# Substitutions in an antibody against a Verrucomicrobiota ferredoxin

Target, ferredoxin from Verrucomicrobiota: MGLIFGDSNTNINGLNINFMADIANRYPENVTGKFYVDNQCIDCDLCRETAPDNFTRNDDGGYSYVYKQPTTPDEEARCKEAMEGCPVEAIGNNGP

Starting antibody Fv (H: marks heavy-chain residues and L: light-chain residues, numbered sequentially along each chain): VH: EVQLVQSGAEVKKPGESLRISCKGSGYKFTGYAIEWVRQMPGKGLEWMGDIDPEYSETTYSPSFQGHVTISADKSISTAYLQWSSLKASDTAMYYCARRKGRRSLIFEYWGQGTLVTVSS VL: DIVMTQTPLSLPVTPGEPASISCKSSQSLKFPRGSLNGLTWYLQKPGQSPQLLIYWASKRASGVPDRFSGSGSGTDFTLKISRVEAEDVGVYYCQNSFEYPVTFGQGTKLEIK

Modelled complex:
Amino acid sequence: MGLIFGDSNTNINGLNINFMADIANRYPENVTGKFYVDNQCIDCDLCRETAPDNFTRNDDGGYSYVYKQPTTPDEEARCKEAMEGCPVEAIGNNGP
Amino acid sequence: EVQLVQSGAEVKKPGESLRISCKGSGYKFTGYAIEWVRQMPGKGLEWMGDIDPEYSETTYSPSFQGHVTISADKSISTAYLQWSSLKASDTAMYYCARRKGRRSLIFEYWGQGTLVTVSS
Amino acid sequence: DIVMTQTPLSLPVTPGEPASISCKSSQSLKFPRGSLNGLTWYLQKPGQSPQLLIYWASKRASGVPDRFSGSGSGTDFTLKISRVEAEDVGVYYCQNSFEYPVTFGQGTKLEIK
């Protein structure tokens, strides 16, 4: 799909935006598990600041990914907070 | 250590072709888009377009669509800006820049600029 | 296309005094969730390439002194310099980092008077 490879950043103009995290577009560095980052990520730092035990940056590509799935209730809550706070809805929780 | 090194200044006549270059080093070249920005003498910055060098996918400013060609050769970590027929109004400084993140429109690193002078 | 409008276009400042530059966008730069805004500030010093100062409206780039701060949301943004130094002279540009096409403000030339 064009959105996966080199399409422009999403157009956001104050209307409802209908993009959601898509498991098919998740970055390959995400470890297996329900949380993942997809290719909509804009590298805004918020998820890495919110859940630093679970999200990190891939410097080769300039995006975030999940390097550890949450293993405690606190980590789970932080990952959910990161997902809900992602400005472009690039974080999903329906991963394998 | 990220660097963008541009080709040298050019003096050309109207109607001539030109290709200028921007070589990236110190990072994975295919991981980040390269942006092109024009600055006419004494004027501000104008975004021309960009390229994702992984897939050679380009996006052009409406003002520059059809007037320039942006390309890349990822085997030598180099992006190009090209005119098939220069005009005097193409006289400007041209910068390349690299995004901060793959999909962020923040230009974190800038080349030194290439001055193009087109005079009859 | 999002039009970026800077004021003032020329800003003479006495060293040691504060400076403030306004940037207004014709459309909101606020992402749909949270409080993030796609607004970037650059400084172009005389004879140099532009350099990144502030991104996401308020985050300082690496190496930028803390006398520089950015604020604002939606369509109204401000760059402040708490105490202007001689090395701060140059042209300041705001940029739409929200969507294509990328657009810049006209620039604000900061000079020491």
């Amino acid at each position: 799909m064009g959105l996966i490879f080199g399409d422009s950043n999403t157009n956001i103009n104050g209307l409802n935006i209908n993009f959601m995290a898509d498991i098919a577009n998740r970055y390959p560095e995400n470890v297996t598990g329900k949380f993942y980052v997809d290719n909509q990520c804009i590298d805004c730092d918020l998820c890495r600041e919110t859940a630093p035990d679970n999200f990190t940056r891939n410097d080769d590509g300039g995006y975030s990914y999940v390097y550890k799935q949450p293993t405690t209730p606190d980590e789970e809550a932080r990952c959910k907070e990161a997902m809900e706070g992602c400005p472009v809805e690039a974080i999903g929780n329906n991963g394998p | 250590e990220v660097q963008l090194v541009q080709s040298g200044a050019e003096v050309k006549k109207p109607g001539e072709s030109l290709r200028i270059s921007c070589k990236g080093s110190g990072y994975k070249f295919t991981g980040y888009a390269i942006e092109w920005v024009r600055q006419m003498p004494g004027k501000g910055l104008e975004w021309m377009g960009d390229i994702d060098p992984e897939y050679s996918e380009t996006t052009y400013s409406p003002s520059f669509q059809g007037h320039v060609t942006i390309s890349a050769d990822k085997s030598i970590s180099t992006a190009y800006l090209q005119w098939s027929s220069l005009k005097a109004s193409d006289t400007a400084m041209y910068y390349c820049a690299r995004r901060k993140g793959r999909r962020s429109l923040i230009f974190e690193y800038w080349g030194q600029g290439t001055l193009v002078t087109v005079s009859s | 296309d999002i039009v970026m409008t800077q004021t003032p276009l020329s800003l003479p400042v006495t060293p040691g005094e504060p400076a403030s530059i306004s940037c207004k966008s014709s459309q909101s730069l606020k992402f749909p969730r949270g409080s993030l805004n796609g607004l970037t500030w650059y400084l172009q010093k005389p004879g140099q390439s532009p350099q990144l100062l502030i991104y996401w409206a308020s985050k300082r780039a690496s190496g930028v002194p803390d006398r520089f701060s950015g604020s604002g949301s939606g369509t109204d943004f401000t760059l402040k310099i708490s105490r202007v130094e001689a090395e701060d002279v140059g042209v300041y540009y705001c940029q739409n980092s929200f969507e294509y096409p990328v657009t810049f403000g006209q620039g604000t030339k900061l000079e020491i008077k």

Every structure here, and every gain, loss or tie in binding, is a computed estimate rather than a measurement.

## Round 1: H:p.Tyr32Asp + H:p.Gly101Leu + L:p.Arg33Thr

With these substitutions, the modelled complex seems far more loosely bound than the starting design, our first template. In the template, H:Tyr32 hydrogen-bonds to the backbone of target Asp59 and Gly62, H:Gly101 grazes target Asp43, Arg57 and Gly62, and L:Arg33 forms a salt bridge with target Glu89. The variant cannot be placed reliably, and no single change can be blamed.

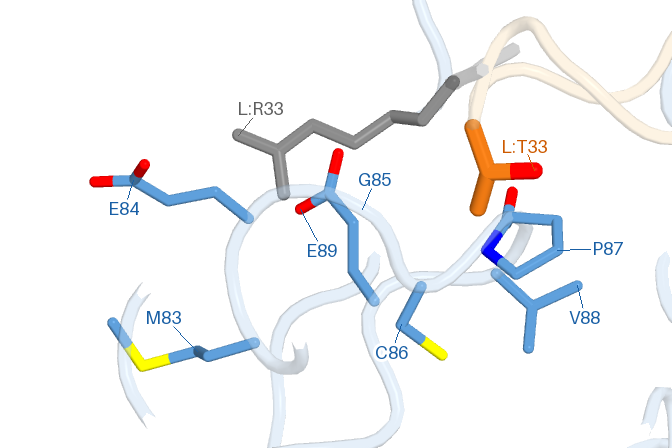
L:p.Arg33Thr overlaid on the earlier pose near target Glu84, Pro87 and Glu89, with the old side chain gray, the new one orange and target residues blue. Throughout, dashed lines are the polar contacts of just the one model drawn; the description keeps to bonds found in a majority of the models.

## Round 2: H:p.Tyr55Asn + H:p.Gly101Asp

Engineered into the template, this pair is predicted to loosen binding. Neither H:Tyr55 nor its replacement keeps contact with the target. H:Asp101, in CDR-H3, rests against target Ile42, but the binder shifts, pulling H:Lys28 off target Asp60 and H:Tyr32 off target Asp59 and Gly61. Making room for a side chain may cost these CDR-H1 contacts.

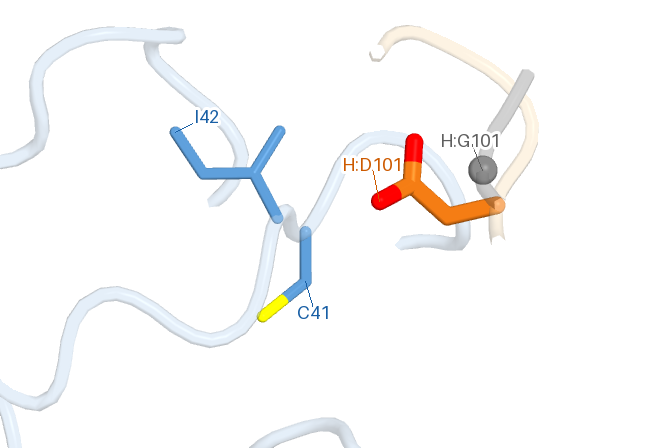
H:p.Gly101Asp near target Cys41 and Ile42, with the old binder overlaid on the new pose.

## Round 3: H:p.Lys100His + H:p.Ser104Val + L:p.Tyr55His

Against the template, this combination is predicted to make a much poorer binder. H:Lys100 forms a salt bridge with target Asp43, which a shorter, mostly neutral histidine is unlikely to maintain. H:Ser104 and framework L:Tyr55 only brush target Ile42 and Asp45, respectively. No dependable pose emerges, and the effects cannot be separated.

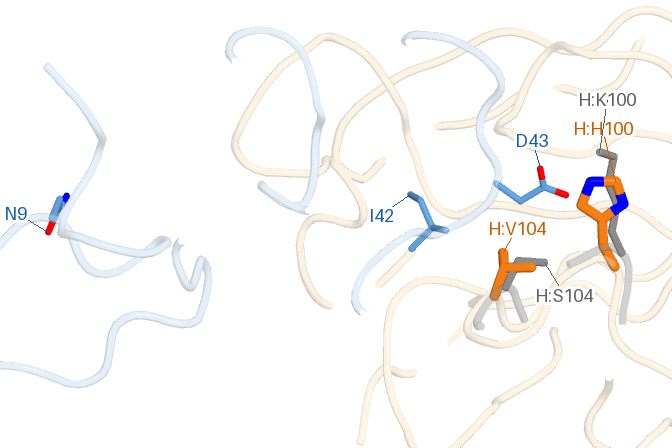
H:p.Lys100His + H:p.Ser104Val, with target Asn9, Ile42 and Asp43.

## Round 4: H:p.Gly31Arg

All told, this variant is expected to bind far more weakly. H:Gly31, in CDR-H1, lies lightly against target Asp60 and Gly61. Arginine might seem a natural partner for the aspartate, yet the model finds no convincing arrangement. The site may lack room, or the loop may need glycine's flexibility.

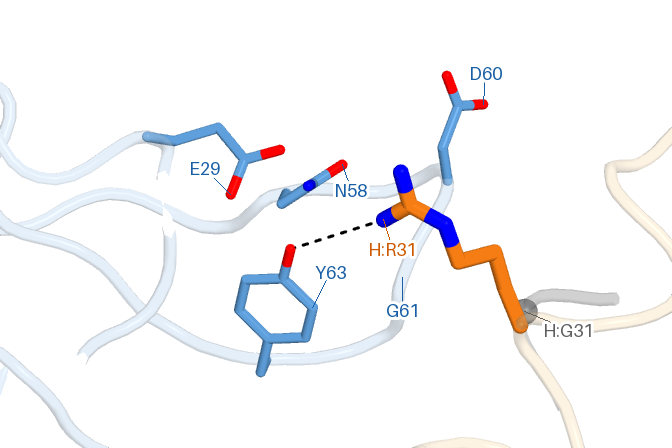
H:p.Gly31Arg near target Asp60, Gly61 and Tyr63.

## Round 5: L:p.Leu36Arg

With this substitution, the modelled complex seems far more loosely bound. L:Leu36, in CDR-L1, nestles against target Cys44 and Pro87, whereas the arginine variant has no trustworthy pose. A long, charged side chain probably suits this nonpolar patch badly, even on an acidic target.

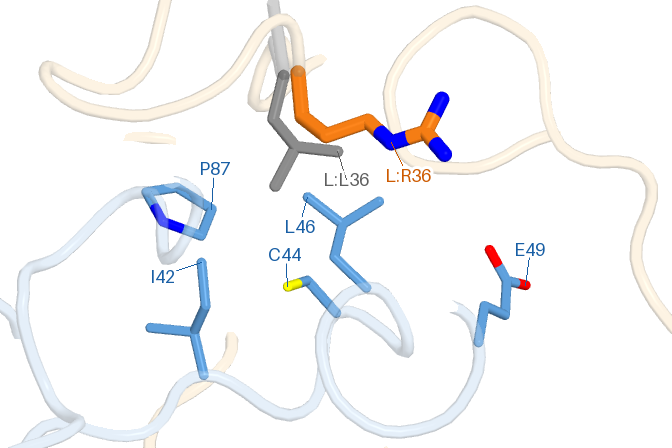
L:p.Leu36Arg overlaid on the earlier pose, with target Ile42, Cys44 and Pro87.

## Round 6: H:p.Arg103Lys + L:p.Arg33Thr

Engineered into the template, this pair roughly preserves predicted binding. In a shifted pose, H:Lys103 keeps the arginine's hydrogen bond to the target Asn39 backbone and exchanges contact with target Gln40 for Asn13 and Leu15. L:Thr33 gives up the Glu89 salt bridge but hydrogen-bonds to the backbone of target Cys86 and Pro87. The new contacts may offset the old. The template stays unchanged.

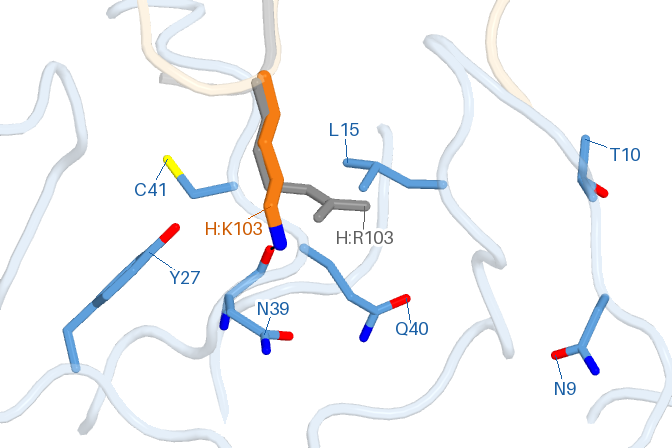
H:p.Arg103Lys near target Leu15, Asn39 and Gln40.

## Round 7: L:p.Tyr55Leu + L:p.Glu99Ala

Against the template, this pair is predicted to make a better binder, and it becomes the new template. L:Leu55 loses the tyrosine's faint contact with target Asp45, while L:Ala99, in CDR-L3, skims target Asn11 and Asn13 instead of Ile12.

The gains appear elsewhere as the pose adjusts. H:Tyr32 hydrogen-bonds to target Arg57, and H:Lys100 reaches the target Asp43 backbone and the Asp45 carboxylate. Shedding a negative charge or some bulk may permit this, though neither substitution is tested alone.

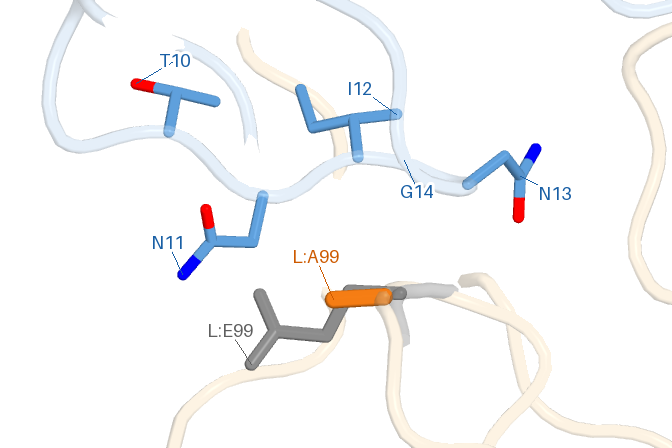
L:p.Glu99Ala near target Asn11, Ile12 and Asn13.

## Round 8: H:p.Thr59Ser

All told, this variant is expected to bind about as well as the template, which stays in place. Neither side chain at this CDR-H2 position holds a lasting target contact, so losing a methyl group plausibly matters little.

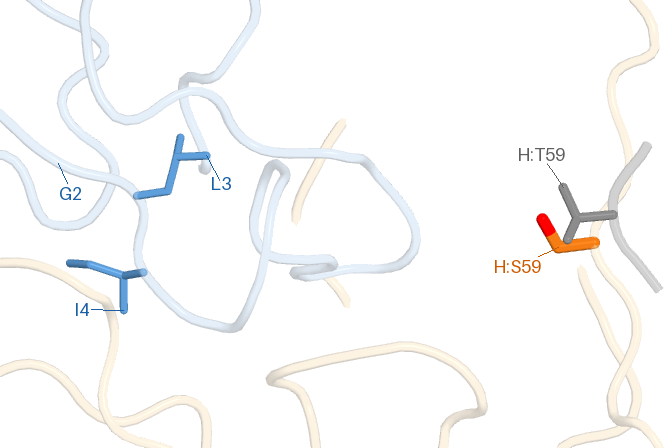
H:p.Thr59Ser, with target Gly2, Leu3 and Ile4.

## Round 9: H:p.Gly101Gln

With this substitution, the modelled complex seems far more loosely bound. H:Gly101 sits close to target Asp43, Arg57 and Gly62, and glutamine leaves the binder without a credible pose. This round isolates the position. Since the leucine and aspartate variants also lose ground, limited space or a need for glycine's backbone angles is likelier than a polarity effect.

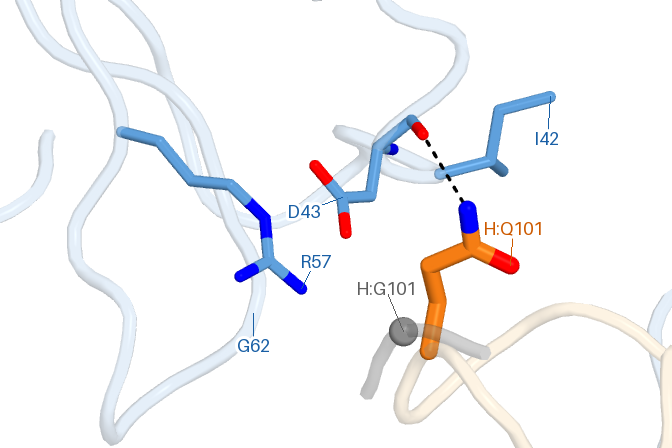
H:p.Gly101Gln near target Asp43, Arg57 and Gly62.

## Round 10: H:p.Arg99Met + H:p.Ser104Gly + L:p.Pro101Leu

Engineered into the template, these substitutions are predicted to tighten binding, and all are carried forward. H:Met99 grazes target Asn13 rather than Leu3, and H:Gly104 grazes target Leu15 and Ile42 rather than Asn13 and Ile42. L:Leu101, like the proline, stays clear of the target. The pose shifts, costing L:Arg33 its hydrogen bond to the target Glu84 backbone. These contacts do not explain the gain, which may reflect loop shape.

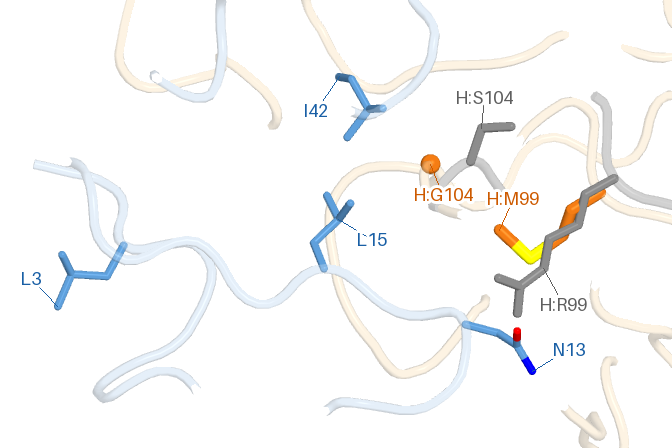
H:p.Ser104Gly + H:p.Arg99Met near target Leu3, Asn13, Leu15 and Ile42.

## Round 11: H:p.Tyr32Leu

Against the template, this substitution is predicted to make a better binder, and it joins the template. H:Tyr32 hydrogen-bonds to target Arg57 and the backbone of Asp59 and Gly62, whereas leucine merely brushes target Asp60, Gly61 and Gly62.

As the binder resettles, H:Lys100 loses its round 7 gains. However, H:Arg102 adds a backbone hydrogen bond with target Gly61, L:Arg33 recovers target Glu84, and H:Arg98 moves away from the like-charged target Arg57. The smaller side chain may let CDR-H3 seat better, so a residue's own contacts are an incomplete guide to its value.

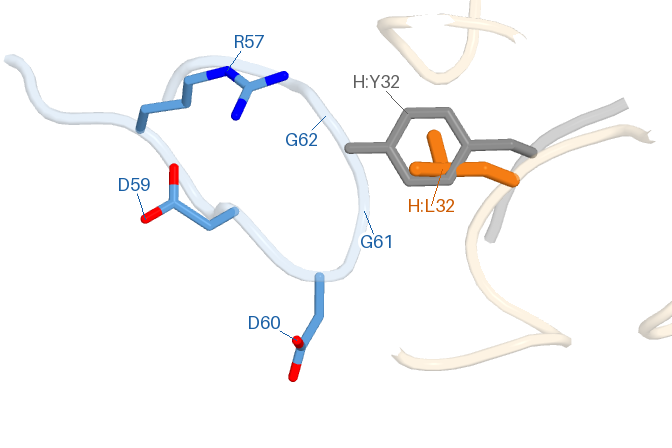
H:p.Tyr32Leu near target Arg57, Asp59, Gly61 and Gly62.

## Round 12: L:p.Phe98Val + L:p.Tyr100Gln

All told, this variant is expected to bind no differently, and it is not adopted. L:Phe98 rests on target Ile12 and hydrogen-bonds through its backbone to target Asn13, while valine just reaches target Phe5 in the altered pose. L:Gln100 trades the tyrosine's light touch on target Asn11 and Asn13 for packing against Ile4, perhaps compensating.

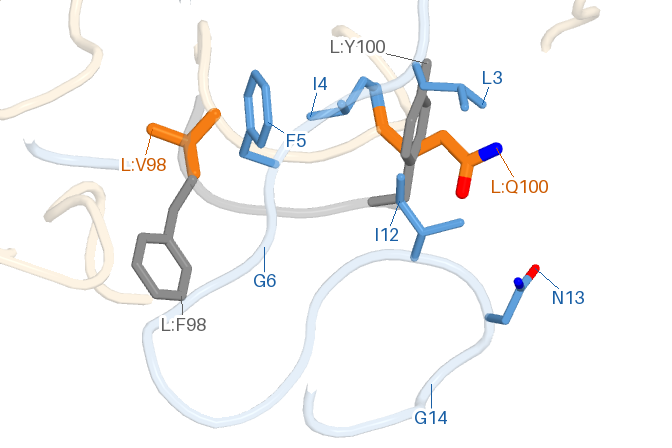
L:p.Tyr100Gln + L:p.Phe98Val, with target Ile4, Phe5, Ile12 and Asn13.

## Round 13: H:p.Gly31Asp + H:p.Gly101Thr + L:p.Tyr100Phe

With these substitutions, the modelled complex seems far more loosely bound. H:Asp31 puts a negative charge beside target Asp60, and H:Thr101 presses on target Asp43 and Gly62, which the glycine only skims. L:Phe100 moves from target Asn11 and Asn13 to Ile4.

The displaced binder picks up contacts at the target's N-terminus, but H:Lys28 leaves target Asp60 and H:Arg102 loses its backbone bonds with target Gly61 and Gly62. Rounds 4 and 9 make both glycine replacements suspects.

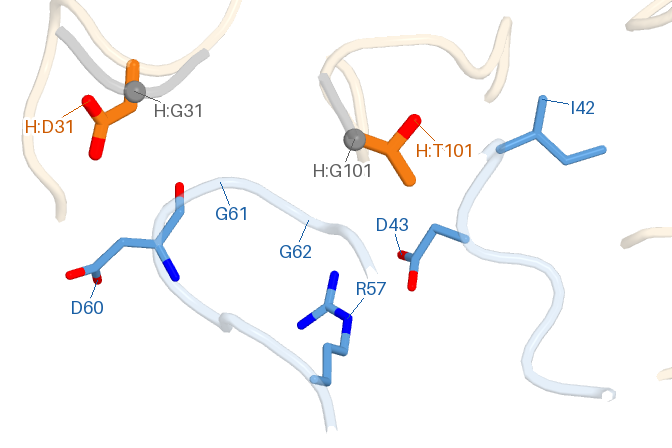
H:p.Gly101Thr + H:p.Gly31Asp near target Asp43, Asp60, Gly61 and Gly62.

## Round 14: L:p.Ala99Tyr + L:p.Tyr100Trp

Engineered into the template, this pair leaves predicted binding about level, and it is not kept. The old residues lightly touch the target's Asn11 to Asn13 stretch. After a shift in pose, L:Tyr99 only brushes Asn13 and L:Trp100 finds no stable partner. The larger rings apparently bury little additional surface.

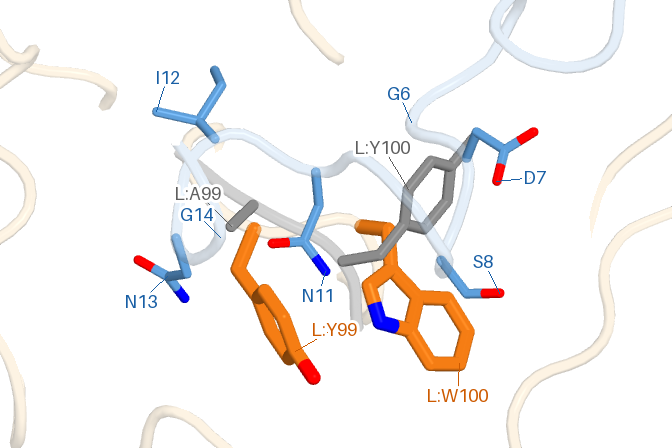
L:p.Tyr100Trp + L:p.Ala99Tyr, with target Asn11, Ile12 and Asn13.

## Round 15: H:p.Gly104Val

Against the template, this substitution is predicted to make a much poorer binder. H:Gly104 grazes target Asn13 and Ile42, whereas valine sits firmly against target Ile42 and Asp43. The pose shifts and adds contacts elsewhere, including L:Leu36 with target Leu46, but H:Arg103 loses Ile42. A branched side chain may disturb CDR-H3 where serine and glycine fit, which also agrees with round 3.

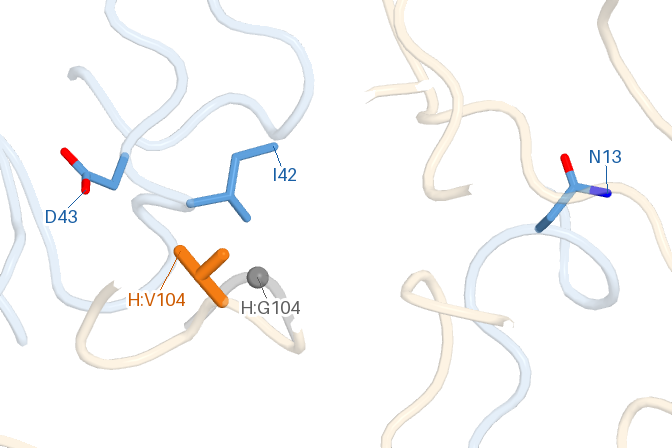
H:p.Gly104Val near target Asn13, Ile42 and Asp43.

## The final design

The best design is the round 11 template, predicted to bind far better than the start, with a confidently modelled interface. It carries H:p.Tyr32Leu + H:p.Arg99Met + H:p.Ser104Gly + L:p.Tyr55Leu + L:p.Glu99Ala + L:p.Pro101Leu.

Final sequence: VH: EVQLVQSGAEVKKPGESLRISCKGSGYKFTGLAIEWVRQMPGKGLEWMGDIDPEYSETTYSPSFQGHVTISADKSISTAYLQWSSLKASDTAMYYCARMKGRRGLIFEYWGQGTLVTVSS VL: DIVMTQTPLSLPVTPGEPASISCKSSQSLKFPRGSLNGLTWYLQKPGQSPQLLILWASKRASGVPDRFSGSGSGTDFTLKISRVEAEDVGVYYCQNSFAYLVTFGQGTKLEIK

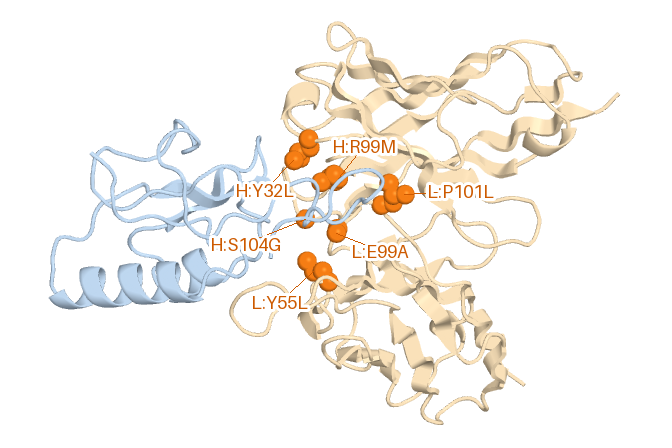
The whole final complex, with the target pale blue, the binder pale orange and side chains that differ from the start as orange spheres.

## What this target wants from a binder

The predictions favor nonpolar side chains on the target's Ile42, Cys44 and Pro87 patch, supplied by L:Phe31, L:Leu36 and L:Trp56. Around it, positive charges meet target acids: H:Lys100 pairs with Asp43, L:Lys59 with Asp45 and L:Arg33 with Glu89, while H:Lys28 rests on Asp60. Backbone hydrogen bonds tie H:Arg102 to target Gly61 and Gly62, and H:Arg103 reaches the target Asn39 backbone. Not all of these positions are tested, and both L:Arg33 and H:Arg103 can be replaced together at little predicted cost.

The models also favor keeping H:Gly31 and H:Gly101, a very small residue such as H:Gly104, and H:Leu32 over tyrosine. CDR-L3 appears more tolerant of change. They argue against placing a charge on the nonpolar patch, or adding bulk where the heavy-chain loops lie close to the target, even when it creates new contacts.